User: A lone tryptophan sits in a helix beside several strands on this target, a transporter or possibly one domain of it. How does my 93-residue minibinder meet that surface?

Target: MTIVKILELVGSSDNSWDDAVKNALADASKTVKHIVGIDVLGFKAEVADNKIANYKAHVKVAFSVER

Starting binder: SSDEEERKYVRNMVKGFVKRMNREIDAALKLFRQDSSKETKELILSELKNMRGAVKLVFDFYRGHPIYAESMKKKKALLKRYDEAIEYVKSVQ

Predicted starting complex, target first:
């Protein structure tokens, strides 16, 4: 029997929001196995000198666990 | 069954994602209509292109999962909406 669990993360990248999502997924992969879903709940940015210095993505990762 | 719960969860995640990403287009266009200066135009184009990349990445993650086929119409419509928004913003002088 498979149970779905959620890992909630904020991914970060100096380059783009999609790279921030990739980084969150990569970090999740170091912690859990059997990732079955990903959702992006929001995008944020840190601004410096009137430019985006850092991209952040609020991410939920769904993974399955067998009993 | 556990497979049914997983499919239900993933389906709801994809539905929520599509809904939020459509709202992001709405928000970007609203800001652009309020201020179409060169600076805002460049910012809005960057945001839309960046978010489009994230849309593609999320759907590409699901390749090989049954939800991918189920969501193909939603994926195509969402990406088309992003492309149309980008072309619209580019076209405004």
């Amino acid at each position: 029997m498979t149970i779905v669990k959620i890992l909630e993360l904020v991914g970060s990248s100096d380059n783009s929001w999609d790279d921030a999502v990739k980084n969150a997924l990569a970090d999740a992969s170091k912690t859990v196995k059997h990732i079955v879903g990903i959702d992006v709940l929001g995008f944020k940015a840190e601004v410096a000198d009137n430019k985006i210095a850092n991209y952040k993505a609020h991410v939920k990762v769904a993974f399955s666990v067998e009993r | 069954s556990s497979d049914e719960e997983e499919r239900k969860y993933v389906r709801n995640m994809v539905k929520g994602f599509v809904k939020r990403m459509n709202r992001e287009i709405d928000a970007a266009l609203k800001l652009f209509r309020q201020d179409s200066s060169k600076e805002t135009k460049e910012l809005i184009l960057s945001e839309l292109k960046n978010m489009r990349g994230a849309v593609k990445l999320v759907f590409d993650f699901y390749r090989g999962h049954p939800i991918y086929a189920e969501s193909m119409k939603k994926k195509k419509a969402l990406l088309k909406r992003y492309d149309e928004a980008i072309e619209y913003v580019k076209s405004v002088q």

Expert: The binder's first helix lies mainly along the target's strands, including Val4, Ile6 and Val36 through Leu41. Its second covers the target's helix, from Trp17 to Leu25, and neighbouring strand residues. Every structure and binding verdict here is computed, not measured.

User: Call the best design so far the baseline, and make each variant from it. Up, down or flat: how does M51Q affect binding?

Expert: Up, in the prediction, so it becomes the baseline. In the second helix, Met51 packs against the target's Phe43, while Gln51 reaches both Phe43 and Trp17. Lying against both rings plausibly outweighs a lost contact between binder Ser2 and target Met1.

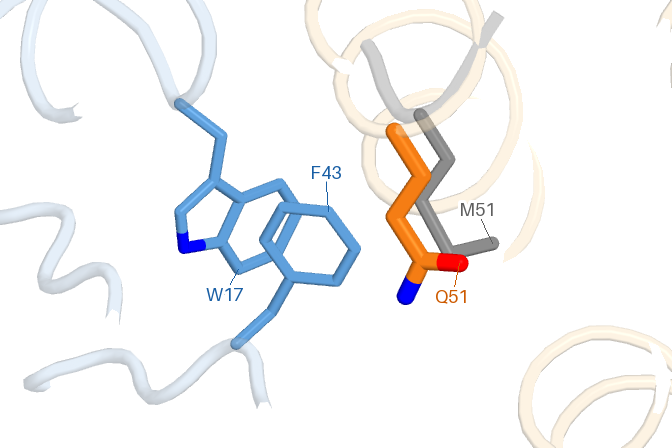
M51Q beside the target's Trp17 and Phe43, with the old side chain gray, the new one orange and target residues blue. The close-ups each come from a single predicted structure, whose polar contacts are dashed; some don't hold up in repeat predictions, and the text doesn't count them.

User: Does E39D+G53M do anything to binding?

Expert: Yes, it is predicted to weaken it. Both sit in the second helix. Asp39 gives up a marginal touch on target Asn50, while Met53 reaches the target's Trp17 and Phe43, where glycine only grazed Asp18. The interface rearranges, and binder Phe17 and Met21 lose target Val40 and Phe43, respectively. The added bulk may displace useful packing.

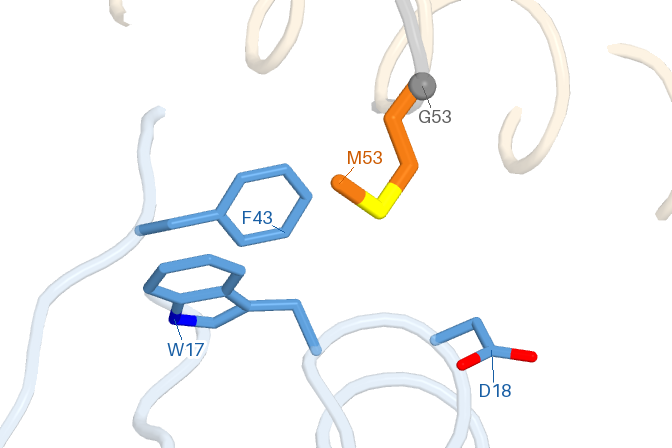
G53M with target Trp17, Asp18 and Phe43, the old binder laid onto the new pose.

User: I need a binder at least as good as the baseline. Does V10S+Y62F clear that bar?

Expert: No, its predicted binding falls short. In the first helix, Ser10 loses valine's packing on target Val36. In the second, Phe62 lacks the hydroxyl with which tyrosine hydrogen-bonds to the backbone of target Ile38. Either loss could matter, and new contacts elsewhere apparently do not compensate.

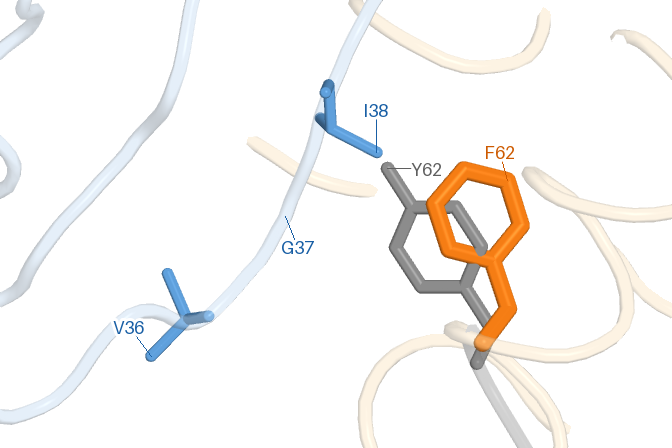
Y62F with the target's Val36, Gly37 and Ile38.

User: Is the binder improved by E39D+V58I?

Expert: It appears not; modelled binding worsens. Ile58, in the second helix, keeps valine's contact with target Ile38 and adds Val40, while Asp39 again loses touch with target Asn50. The contacts do not readily explain the decline, and neither substitution appears alone.

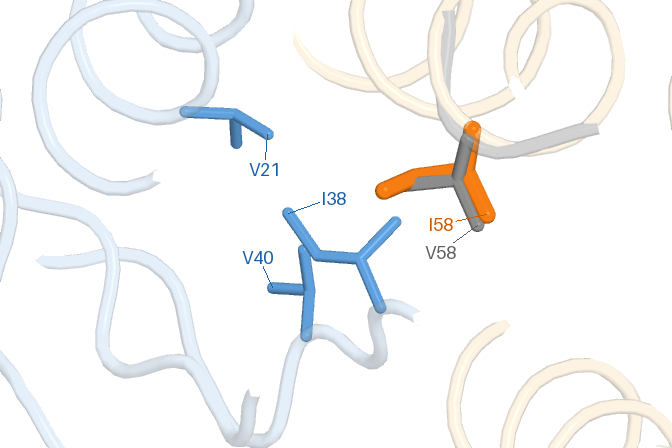
V58I with the target's Val21, Ile38 and Val40.

User: Does it bind better with S1V+L43T?

Expert: No, the prediction is worse. At the binder's previously unengaged tip, Val1 packs on target Thr2 and Ile3 and forms backbone hydrogen bonds with Thr2. Thr43 loses leucine's faint contact with target Asn50. Threonine is less comfortable in helices, which might offset the gains.

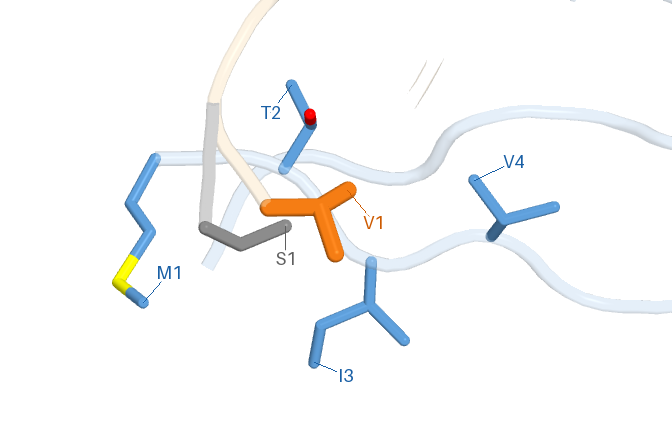
S1V with the target's Met1, Thr2, Ile3 and Val4.

User: Up, down or flat for V10T?

Expert: Down, as modelled. Threonine has nearly valine's shape, but trades packing on target Val36 for a hydrogen bond to its backbone. This substitution comes alone, suggesting that a nonpolar contact is worth more here than the bond.

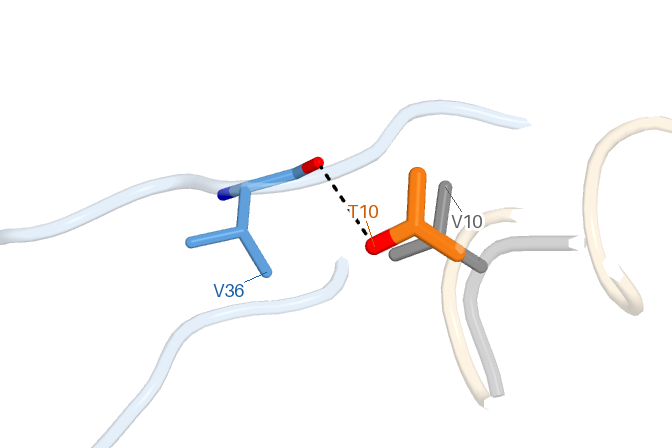
V10T with the target's Val36.

User: Does V10G+E39K+L43M change binding at all?

Expert: Yes, predicted binding drops sharply, and no reliable pose emerges. Glycine removes the side chain that covers target Val36 and can loosen a helix. The other substitutions alter positions that only brush target Asn50. Losing Val10 fits the earlier results, but cannot take all the blame.

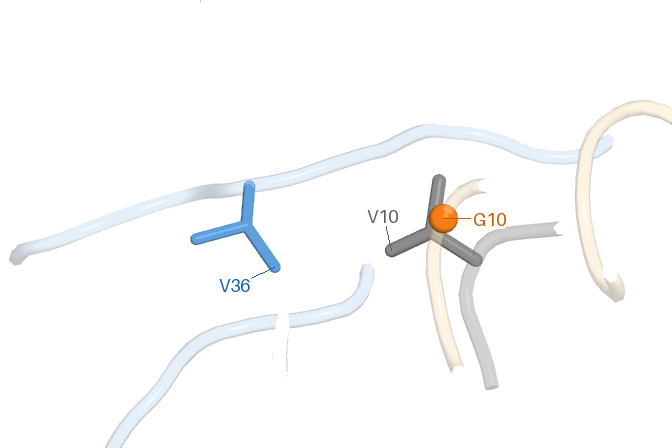
V10G with the target's Val36.

User: Does L57F at least match the baseline?

Expert: Yes, it is predicted to surpass it, and is carried forward. Leu57, in the second helix, contacts the target's Asp18, Val21 and Lys22. Phenylalanine keeps Val21 and Lys22 but exchanges Asp18 for Leu25. The ring probably suits this greasier stretch of the target's helix.

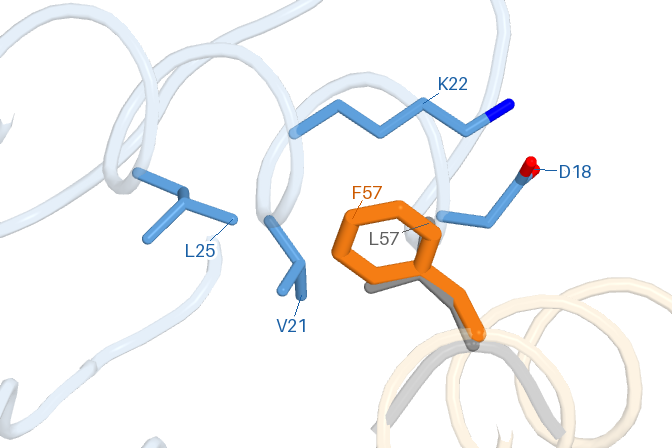
L57F with the target's Asp18, Val21, Lys22 and Leu25.

User: Is E6F+L43I+F57Y an improvement?

Expert: It appears not; computed binding is far worse. In the first helix, Phe6 keeps glutamate's contacts with target Val4 and Val36 and adds Ser64. Ile43 loses a slight touch on target Ile52, Tyr57 keeps phenylalanine's partners, and binder Ser2 loses its hydrogen bond to target Thr2. These modest changes leave so large a drop unexplained.

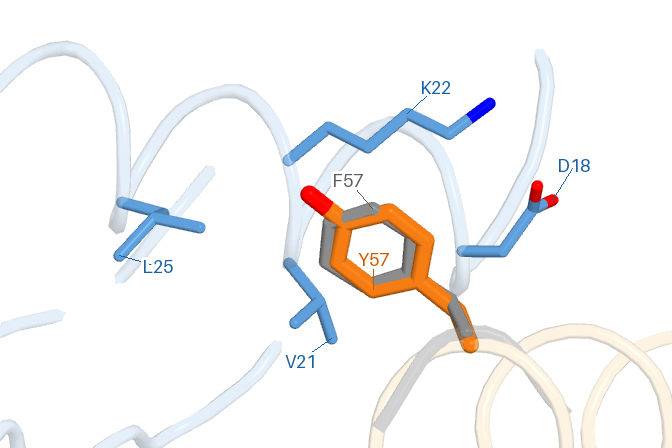
F57Y with the target's Asp18, Val21, Lys22 and Leu25.

User: Does the binder hold the target better with S2D?

Expert: No, about the same in the prediction, so the baseline stays. Ser2, at the start of the first helix, packs on target Met1 and Thr2 and hydrogen-bonds to Thr2. Aspartate keeps none of this steadily, so those contacts seem dispensable.

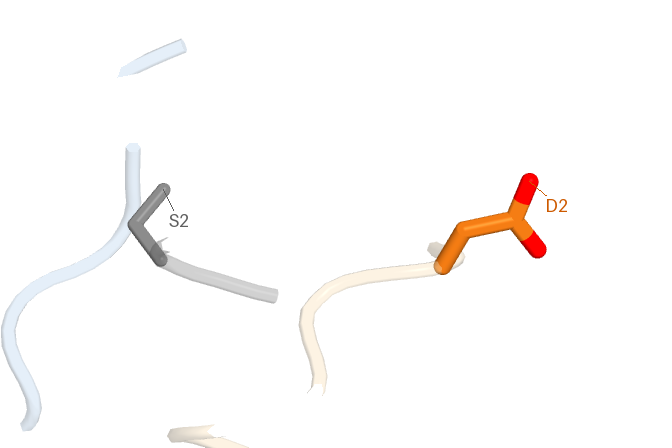
S2D, the old binder laid onto the new pose, with no target residue close enough to draw.

User: Up, down or flat with M13P+S46E?

Expert: Far down, by prediction, with no trustworthy pose. Binder Met13 spans the target's Gly37, Ile38, Asp39 and Ala62, whereas Ser46 only skims Ile52 and Tyr55. Proline removes that long side chain and likely disrupts the first helix, making it the stronger suspect.

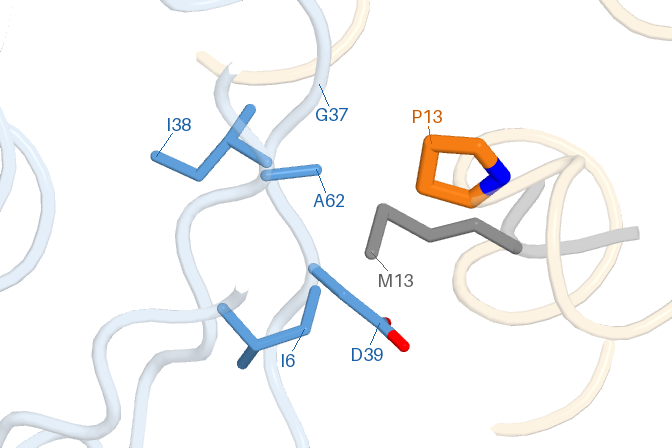
M13P with target Ile6, Gly37, Ile38, Asp39 and Ala62, the variant laid onto the earlier design's pose.

User: Does Y9N+Q51W have any effect?

Expert: Yes, it greatly weakens modelled binding. In the first helix, Asn9 keeps target Val4 but loses tyrosine's contact with Ile6. Trp51 leaves target Trp17 and lies on Val40, Gly42 and Phe43. Binder Glu47 also loses Trp17, and Met21 loses Phe43. Both lost coverage and crowding could contribute.

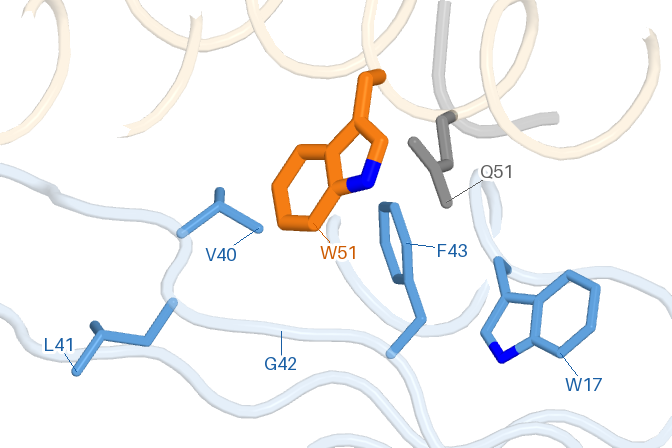
Q51W with the target's Trp17, Val40, Leu41, Gly42 and Phe43.

User: Is M21I+E47I at least as good as the baseline?

Expert: Yes, its predicted binding is better, and both substitutions carry forward. The partners are unchanged: position 21 in the first helix packs on target Phe43, and position 47 in the second on Trp17. Isoleucine is less flexible than methionine and greasier than glutamate, which may suit those rings, though the individual contributions are unknown.

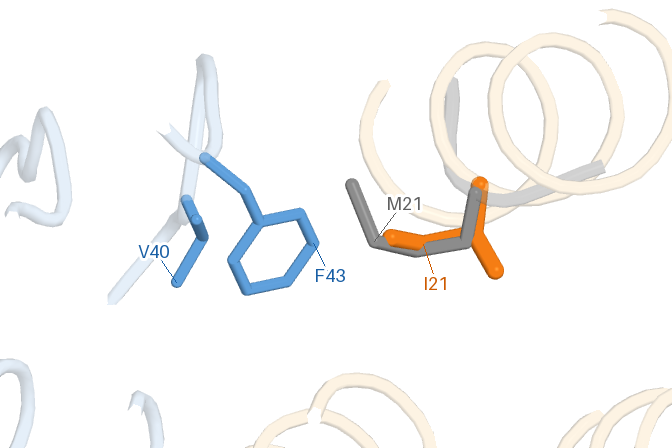
M21I with the target's Val40 and Phe43.

User: Is this new baseline improved by S2D?

Expert: It appears not; the prediction hardly changes, and serine stays. Its packing on target Thr2 fades to a graze with aspartate, and binder Ala54 loses target Asp18. Again, position 2 seems to contribute little.

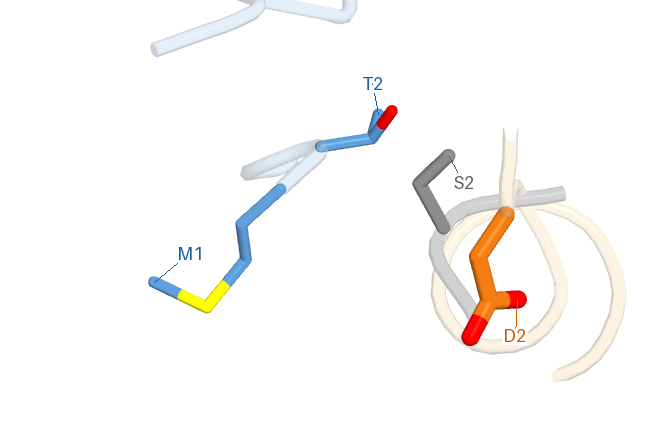
S2D with the target's Met1 and Thr2.

User: Does it bind better with F61P?

Expert: No, it is predicted to bind far worse. Phe61, in the second helix, bridges the target's helical Leu25 and the stretch from Ile35 to Ile38. Proline has no steady contact, and binder Val10 and Met13 lose packing too. A new salt bridge from binder Lys56 to target Asp18 does not rescue it. Losing the ring and distorting the helix probably both hurt.

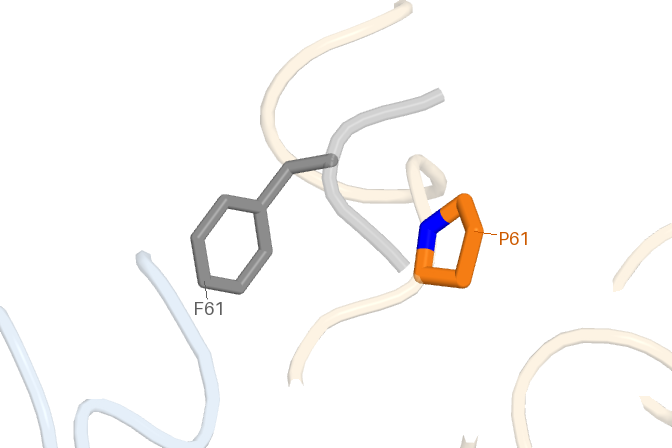
F61P, the old binder laid onto the new pose, with no target residue near enough to draw.

User: Up, down or flat for Y9F+N50G+H65K?

Expert: Up, as computed, and all three join the baseline. Phe9 keeps target Val4 and Ile6 and adds Ala62. In the second helix, Gly50 barely meets target Trp17, giving up asparagine's backbone hydrogen bond to it and packing on Ser16, Trp17 and Tyr55. Lys65, in a loop, brushes target Ile35 as well as histidine's Val36. Better nonpolar coverage may help, but no substitution can be credited alone.

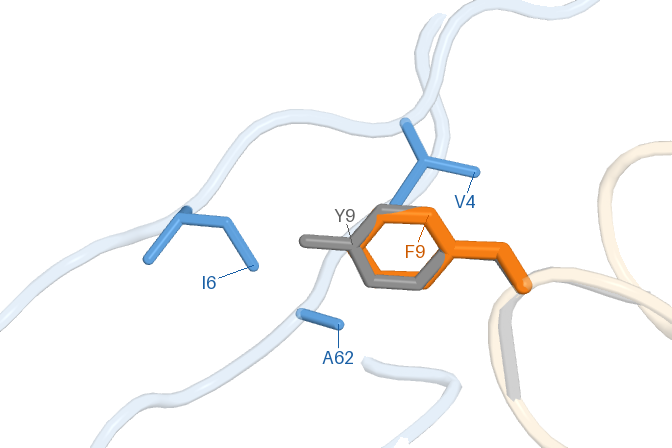
Y9F with the target's Val4, Ile6 and Ala62.

User: Does F61M do anything to binding?

Expert: Yes, it weakens predicted binding severely. Methionine keeps target Leu25 and Ile38 but loses Ile35, Val36 and Gly37, and binder Met13 loses target Ala62. Methionine is both nonpolar and helix-friendly, so the broad ring itself seems to matter.

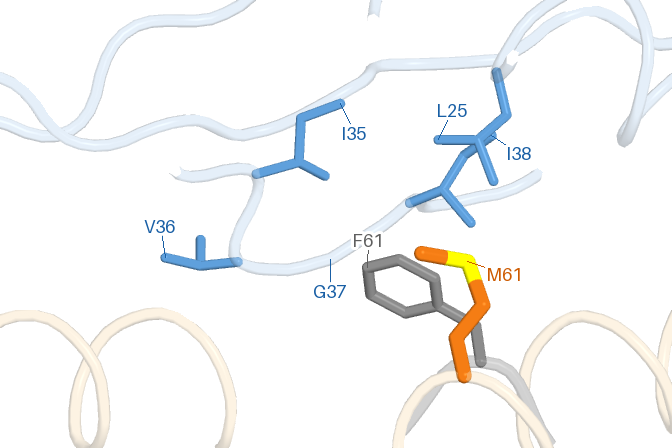
F61M with the target's Leu25, Ile35, Val36, Gly37 and Ile38.

User: Which design is best overall?

Expert: The one carrying Y9F+M21I+E47I+N50G+M51Q+L57F+H65K. It has a confidently modelled interface and is predicted to bind far better than the start.

Final binder: SSDEEERKFVRNMVKGFVKRINREIDAALKLFRQDSSKETKELILSILKGQRGAVKFVFDFYRGKPIYAESMKKKKALLKRYDEAIEYVKSVQ

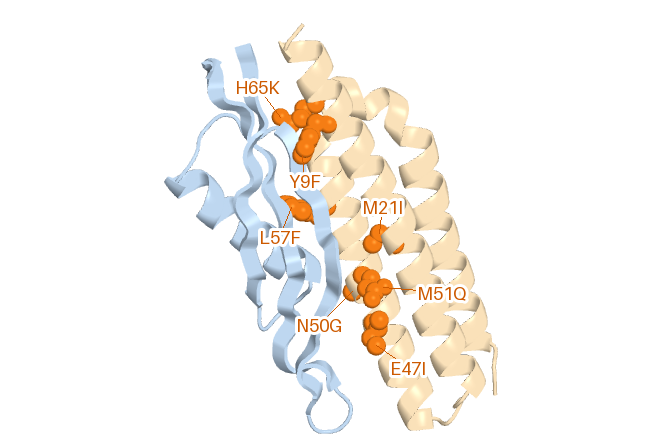
The final complex, with the target pale blue, the binder pale orange and side chains that differ from the start as orange spheres.

User: What does this target want from a binder?

Expert: The predictions favor largely nonpolar coverage from two intact helices. The clearest preferences are binder Phe61 between target Leu25 and the Ile35 to Ile38 stretch, Phe57 on the target's helix, Val10 against target Val36, and Gln51 across target Trp17 and Phe43.

With support only from combined substitutions, they also favor isoleucines at binder positions 21 and 47, an aromatic ring at 9, methionine at 13 and a tyrosine at 62 that bonds to the backbone of target Ile38. Binder Arg20 retains its salt bridge to target Asp39, though its value is untested, while position 2 tolerates serine or aspartate.

They disfavor proline in the interface helices, polar residues at 10, losing the ring at 61 and, less certainly, extra bulk at 51 or 53. An added contact or hydrogen bond does not ensure better predicted binding, especially when it displaces existing nonpolar packing.